Mutations in a two-helix minibinder against a bacterial pyridoxamine 5'-phosphate oxidase domain protein

The starting design was a 72-residue minibinder that laid two helices against a bacterial pyridoxamine 5'-phosphate oxidase N-terminal domain-containing protein. All structures were computed, and changes in binding reflect how a structure prediction model rated each interface, with nothing measured.

Target sequence: MRLKKPLERLFERERVCRVATAGLRGMPHLVPVCQVVAEGKIYFASGNDGRKALNLAANPRIAVTIDLYSDDWTHVKGVMVQGRARLHASGPRFRKIRALLYRKYPQYPREAALDESDSVVVEVTPTRVFTWGLGEPP

Starting design: NEIEEEKEETKEEIKLWTFFIKVAKRKIQKLLKNGDPKSIEDVEDLADYLLYLKVFKSKRKKAIKKLEKLSQ

The two are predicted to dock like this:
Amino acid sequence: MRLKKPLERLFERERVCRVATAGLRGMPHLVPVCQVVAEGKIYFASGNDGRKALNLAANPRIAVTIDLYSDDWTHVKGVMVQGRARLHASGPRFRKIRALLYRKYPQYPREAALDESDSVVVEVTPTRVFTWGLGEPP
Amino acid sequence: NEIEEEKEETKEEIKLWTFFIKVAKRKIQKLLKNGDPKSIEDVEDLADYLLYLKVFKSKRKKAIKKLEKLSQ
């Protein structure tokens, strides 16, 4: 499935999301990533030796969340996306998403360049979406 | 065309599994650098990486056979 437009805008606006992965033995791994959105899918990059990349190569199931905390608990809101990951180590999809990441995060080309020899792009296709607090604006 | 596109996708898949085989091997070597793992967590990590390596090698072997078949 594809993210609906309001959720695409949320993931594009927010600077980080949290991704949960697990390998074949099931130990959870949960870390922040810098994401972009394209064609209703969530994308992020990973270094070549990261646990999340190894987990997803062996087990493509992933969950992604953004939370917007408020001290007024009637205004807490967020989203959790369950999906499947596809990894791109090279090719047109890698280059397209690298360009989007470099546009959203100019820090990438200077501080953490994404090269086809040592990085992967993770493509998250949503399968289920859960939201809280996003139905009506205040 | 379709066969050439499938060949290129399969070559990319082989590169992907080759990359992850190298990563898994490096992780295993790091965990074993100073002998046997010292903690339960390191033993569990080692078990994961050994399983990953086996899975990645199997996937690469299948992709290599697929490319050979497409090239006949």

The binder's Phe20, from its first helix, and Tyr52 and Phe56, from its second, gathered around a target helix bearing Leu54, Ala57 and Ala58. Nearby, binder Leu51 rested on Leu24 in a target loop, while binder Asp45 and Asp48 paired with the target's Arg51, and Asp48 also with its Arg25. Each mutant was built from and compared with the incumbent, the best design at that point.

Mutating Tyr52 to Leu was predicted to be neutral. The tyrosine had lain against the target's Gly23, Leu54 and Ala58 and hydrogen-bonded to Asn55, whereas leucine only grazed Ala58. These lost contacts, along with small shifts elsewhere, had no evident net cost, and the starting design was retained.

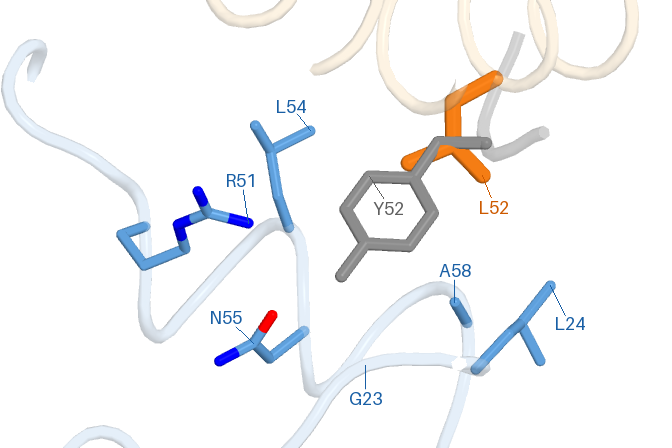
Tyr52 to Leu near target Leu54, Asn55 and Ala58, with the old side chain gray, the new one orange and target residues blue. Each close-up shows one of several predicted models, with close polar atoms joined by dashes; the text goes by what most predictions agree on, which may be fewer bonds.

Phe19 to Tyr also ranked about level with the incumbent and was not kept. The tyrosine remained against the target's Asn48 and hydrogen-bonded to its backbone but lost contact with Asp118, perhaps an even exchange.

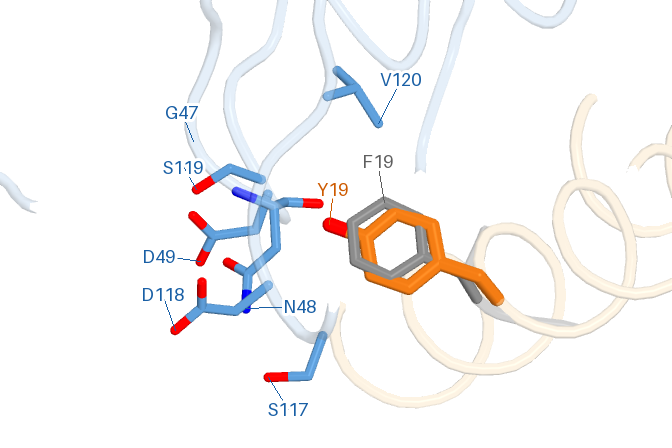
Phe19 to Tyr near target Asn48 and Asp118.

The Phe20 to Asp mutant was expected to be a far weaker binder. The ring had covered the target's Ala53, Leu54, Ala57 and Leu87, and with aspartate the model could not place the binder reliably. A short, charged side chain would probably leave this nonpolar patch unfilled and be costly to bury.

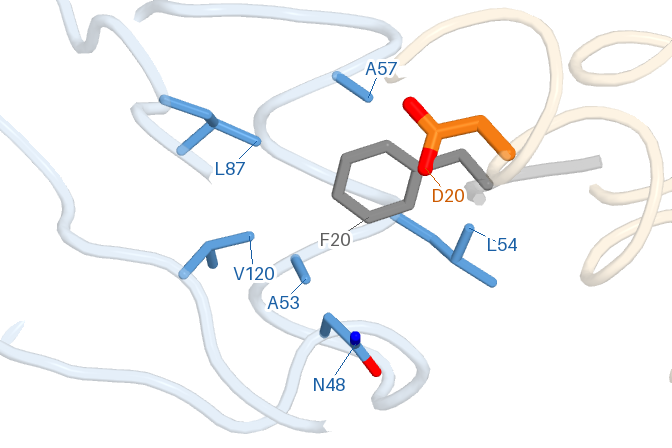
Phe20 to Asp near target Ala53, Leu54, Ala57 and Leu87.

Tyr52 to Phe outperformed the starting design in silico and became the incumbent. The ring kept its contacts with the target's Gly23, Leu54 and Ala58 without the hydrogen bond to Asn55, and binder Val55 now reached target Leu24. The hydroxyl may have been a liability here, which would explain why leucine, shedding both hydroxyl and ring contacts, broke even.

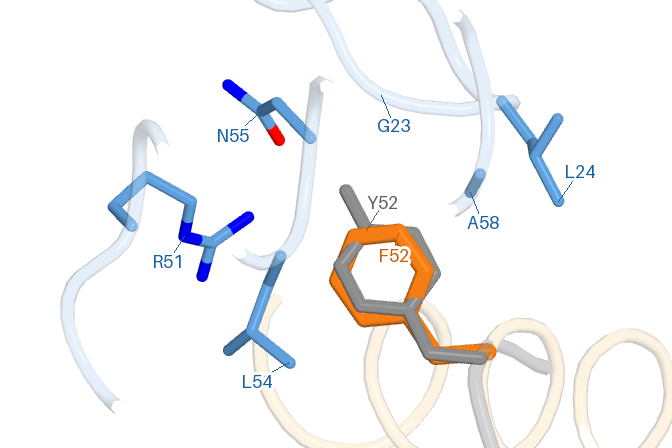
Tyr52 to Phe near target Gly23, Leu54, Asn55 and Ala58.

Leu51 to Phe produced a large predicted loss. In the incumbent, the leucine touched both Leu24 and Arg25 of the target. Phenylalanine kept only Leu24, and binder Val55 lost its own contact with that residue, suggesting that the rigid ring fitted poorly against the loop.

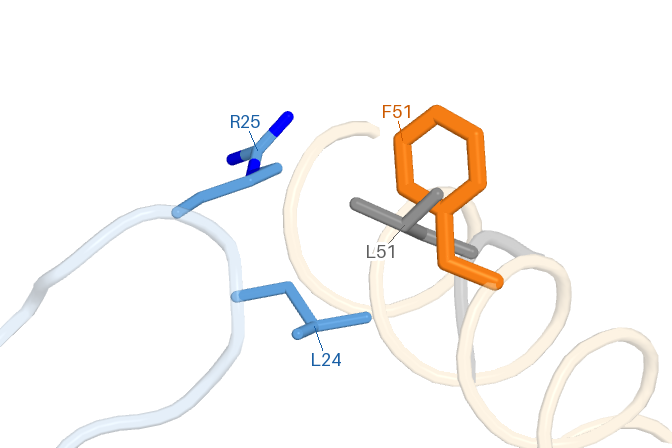
Leu51 to Phe beside target Leu24 and Arg25.

A mutant combining Glu44 to Tyr, Asp45 to Asn and Phe56 to Val ranked far worse. Tyr44 still engaged the target's Arg25, but Asn45 gave up the salt bridge to Arg51, and Val56 lacked the ring's contacts with Leu54, Ala57 and Ala58. Either loss could have mattered, and their effects could not be separated.

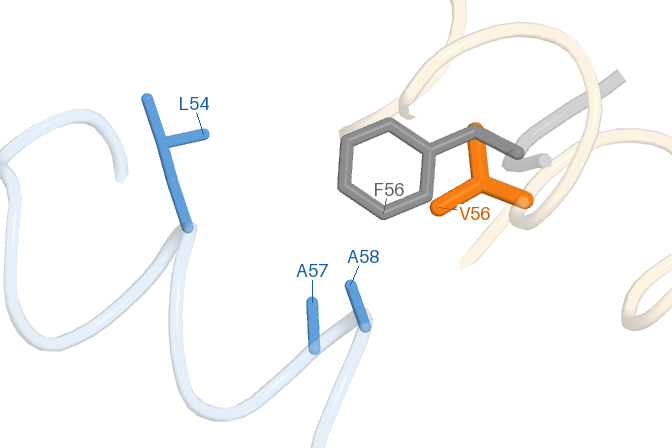
Phe56 to Val near target Leu54, Ala57 and Ala58.

With Phe20 to Tyr came a large predicted gain, and this mutant took over as the incumbent. The ring stayed against the target's Leu54, Ala57 and Leu87, exchanged Ala53 for Asn48, and hydrogen-bonded to the Asn48 backbone. Unlike aspartate, tyrosine could apparently cover the nonpolar patch while delivering a polar group to a partner at its edge.

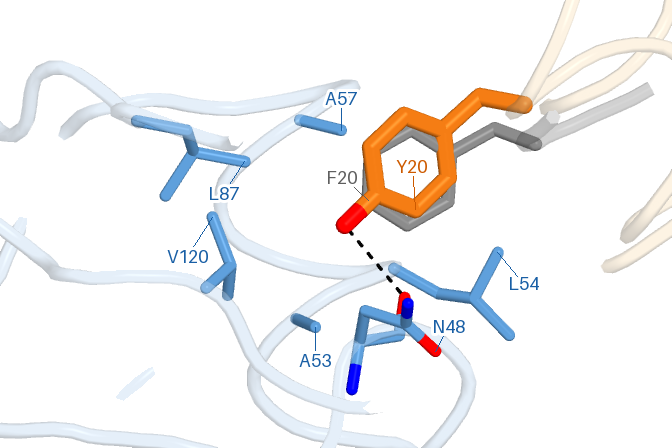
Phe20 to Tyr near target Asn48, Leu54, Ala57 and Leu87.

Glu9 to Arg brought no appreciable predicted change and was set aside. The glutamate had made no lasting contact, and arginine merely brushed the target's Arg86, probably too loosely for the like charges to matter.

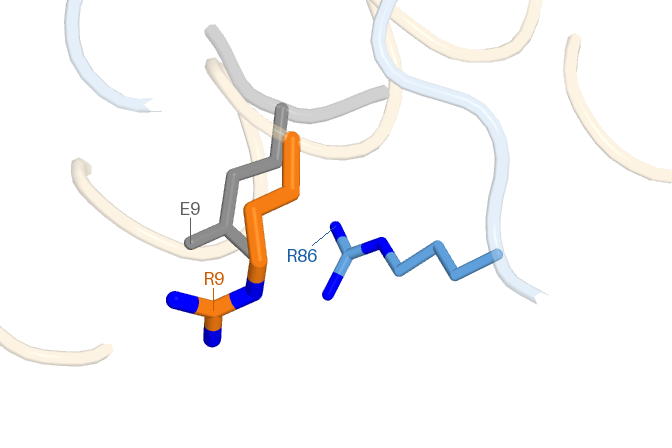
Glu9 to Arg near target Arg86.

The Phe56 to Tyr mutant performed on a par with the incumbent in silico and did not replace it. It preserved the contacts with the target's Leu54, Ala57 and Ala58 and added a hydrogen bond to the Leu54 backbone. That bond may only have repaid the cost of stripping water from the hydroxyl.

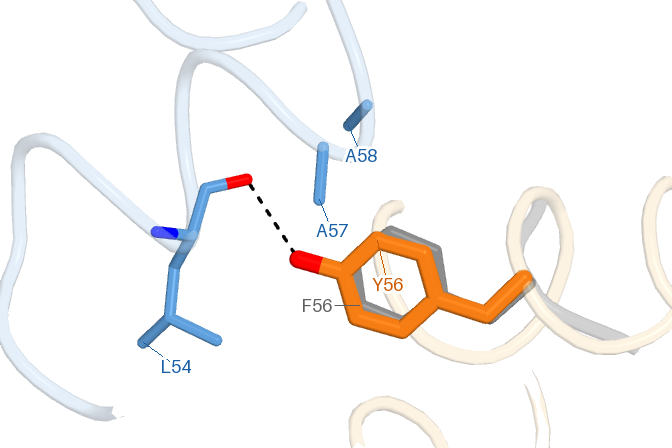
Phe56 to Tyr near target Leu54, Ala57 and Ala58.

Together, Leu16 to Phe, Arg26 to Leu and Glu44 to Val were predicted to be deleterious. Phe16 sat more firmly on the target's Leu87 than leucine had, and position 26 stayed clear of the target. Val44 only skimmed target Arg25, without the hydrogen bond previously made by the backbone at position 44. That loss was a possible cause, though it was not isolated.

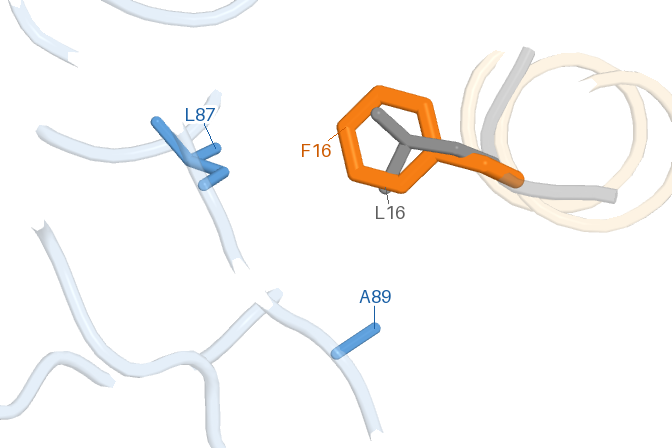
Leu16 to Phe near target Leu87 and Ala89.

The combination of Glu12 to Tyr, Leu51 to Trp and Lys59 to Glu underperformed by a wide margin in silico. Tyr12 gained hydrogen bonds to the target backbone at Leu87 and Ala89, Trp51 still met Leu24 and Arg25, and Glu59 lost the lysine's faint contact with Ala57 and Ala58. The contacts did not explain so large a drop, although the earlier phenylalanine result cast suspicion on bulk at binder position 51.

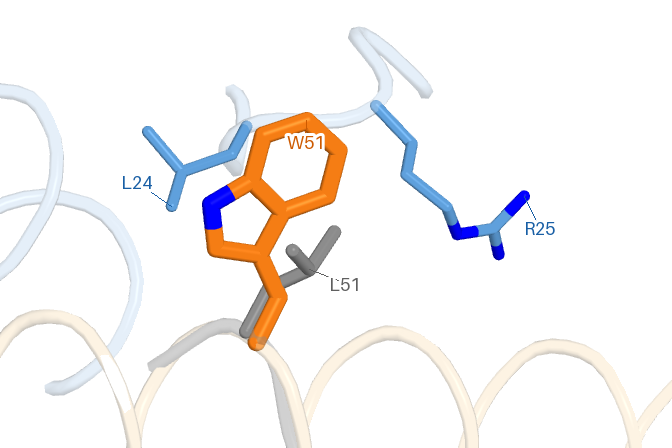
Leu51 to Trp beside target Leu24 and Arg25.

Phe56 to Arg was predicted to be strongly deleterious. The ring had lain over the target's Leu54, Ala57 and Ala58, and the mutant yielded no dependable binding arrangement. Since tyrosine had been tolerated, this surface seemed to accept a hydroxyl on a ring but not a flexible, charged side chain.

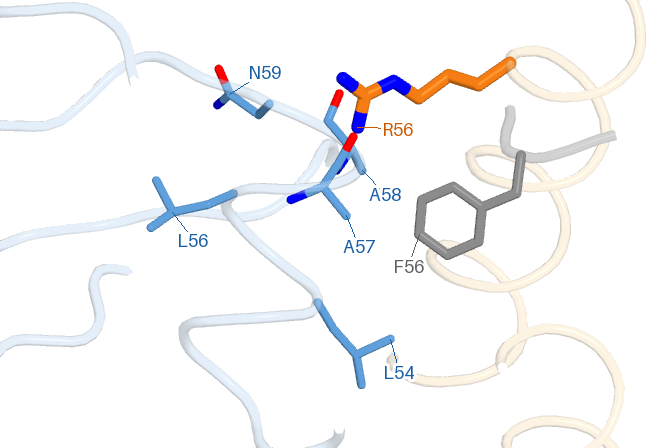
Phe56 to Arg, with the mutant laid onto the earlier design's pose, near target Leu54, Ala57 and Ala58.

A mutant carrying Lys27 to Arg, Tyr49 to His and Leu51 to Trp was expected to be a much weaker binder. Arg27 kept the hydrogen bond to the target's Asp49 backbone but approached the like-charged Arg51, while His49 largely withdrew from Leu54. Trp51 lost contact with target Arg25, as Phe51 had, and the salt bridge from binder Asp48 to that arginine disappeared. Any of the three mutations could have contributed.

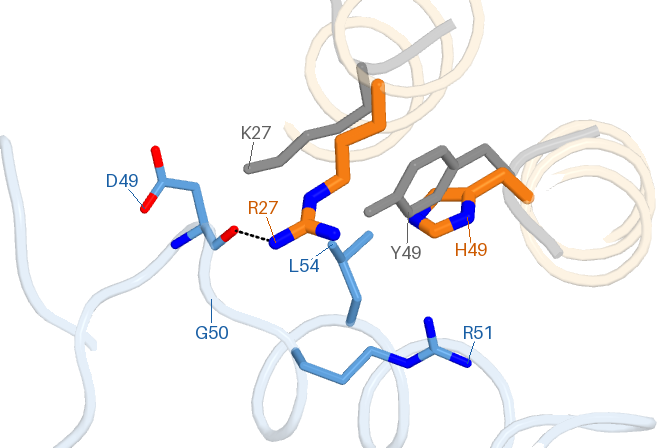
Lys27 to Arg and Tyr49 to His near target Asp49, Arg51 and Leu54.

Tyr49 to Ala ranked worse than the incumbent. Alanine could not reach the target's Leu54, against which the tyrosine had rested, and binder Lys27 lost its hydrogen bond to the target's Asp49 backbone. The ring therefore appeared both to cover Leu54 and to support neighboring contacts.

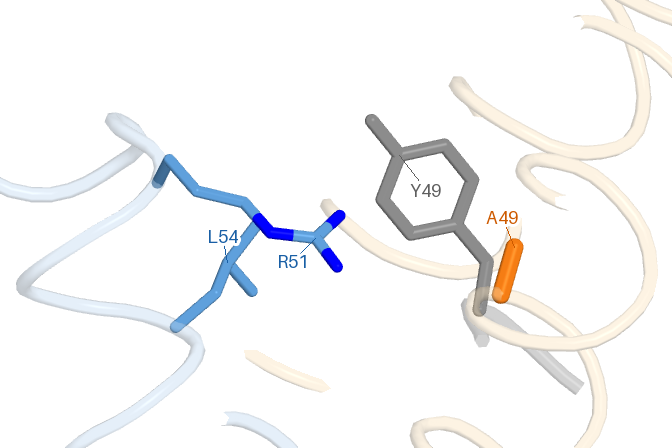
Tyr49 to Ala near target Arg51 and Leu54.

Introducing Val23 to Met, Leu51 to Trp and Phe52 to Asn at once gave a large predicted loss. The original residues had spanned the target's Gly23, Leu24, Arg25, Asp49, Leu54 and Ala58, and the mutant's position on the target was left uncertain. A polar residue on this nonpolar surface and added bulk beside the loop were both plausible causes.

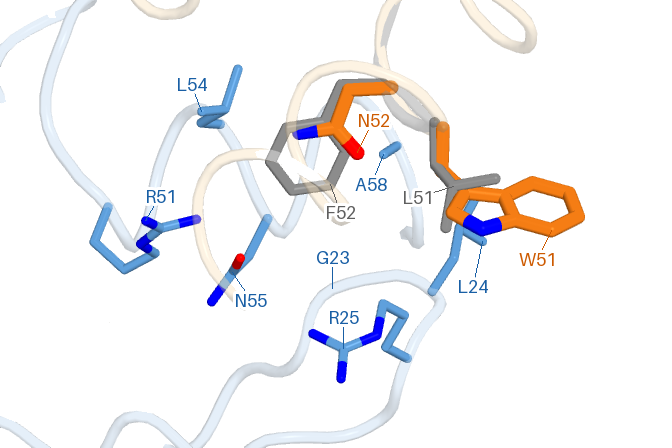
Phe52 to Asn and Leu51 to Trp near target Leu24, Arg25, Leu54 and Ala58.

Ala47 to Ile was neutral in silico, leaving the incumbent in place. Both side chains lay against the target's Arg25, and the larger one found no new partner, while binder Leu51 slipped off target Leu24.

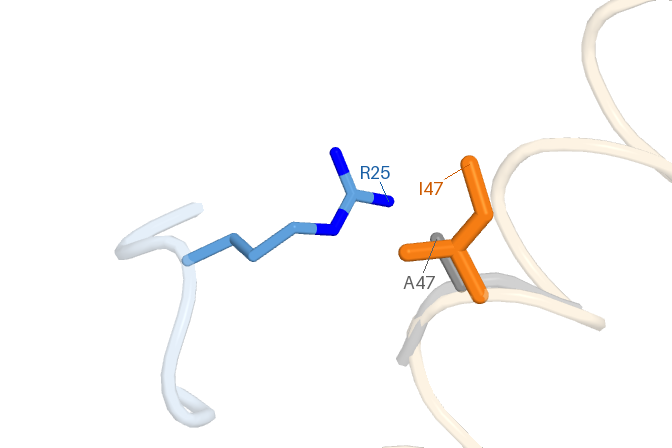
Ala47 to Ile beside target Arg25.

For Phe19 to Leu, predicted binding was essentially unchanged, and the mutation was not adopted. Leucine contacted the target's Asn48 as the ring had. Taken with the tyrosine result, this suggested that the position did not require an aromatic residue.

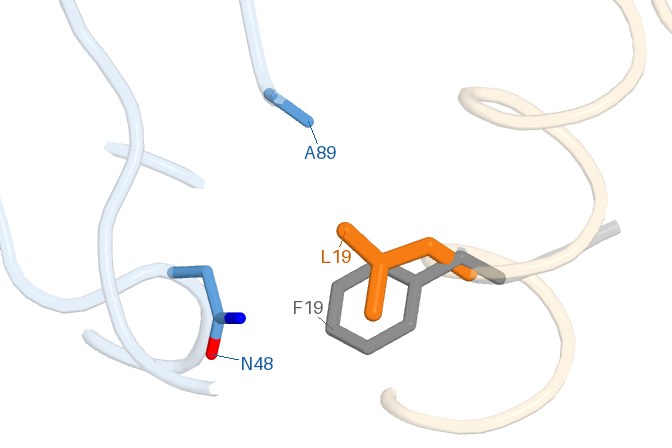
Phe19 to Leu near target Asn48 and Ala89.

Thr10 to Ala, Trp17 to Phe and Asn34 to Tyr were jointly predicted to be beneficial, and all three were carried forward. Phe17 touched the target's Ala57 as tryptophan had, and positions 10 and 34 remained outside the interface. Elsewhere, binder Glu9 formed a salt bridge with target Arg86, and binder Glu44 and Phe52 settled against target Arg25 and Asn55, respectively. The salt bridge had also appeared in much poorer mutants, and no single mutation could be credited.

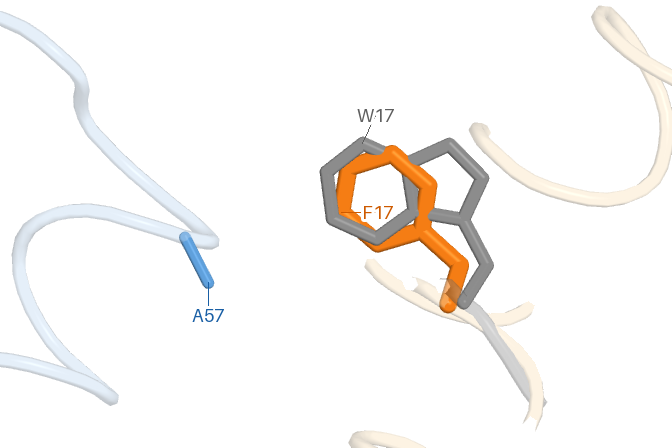
Trp17 to Phe beside target Ala57.

This mutant was the best design overall, ranking far better than the start, with a confidently predicted interface. It carried Thr10 to Ala, Trp17 to Phe, Phe20 to Tyr, Asn34 to Tyr and Tyr52 to Phe.

Final design: NEIEEEKEEAKEEIKLFTFYIKVAKRKIQKLLKYGDPKSIEDVEDLADYLLFLKVFKSKRKKAIKKLEKLSQ

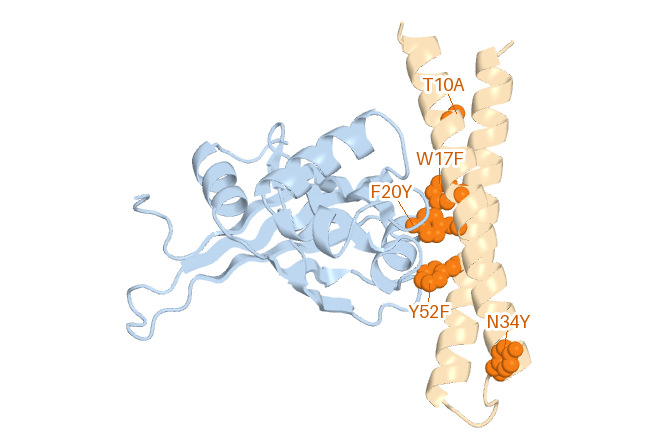
The final complex, with the target pale blue, the binder pale orange and side chains that differ from the start as orange spheres.

Overall, the predictions favored a binder that surrounded the target's Leu54, Ala57 and Ala58 with aromatic rings. They preferred tyrosine at binder position 20, where it reached the target's Asn48 backbone, phenylalanine at 52, either of the two at 56, and tyrosine over alanine at 49. Against the target's Leu24 and Arg25 they favored leucine at binder position 51. Binder Asp45 and Asp48 complemented the target's arginines, although neither was tested alone, while positions 9, 19 and 47 tolerated the substitutions tried. The changes to avoid were charge at binder positions 20 or 56, loss of the large side chain at 49, and an aromatic ring at 51. An added hydrogen bond did not guarantee a predicted gain, and the one that most clearly accompanied an improvement came from a ring that still covered the nonpolar surface beneath it.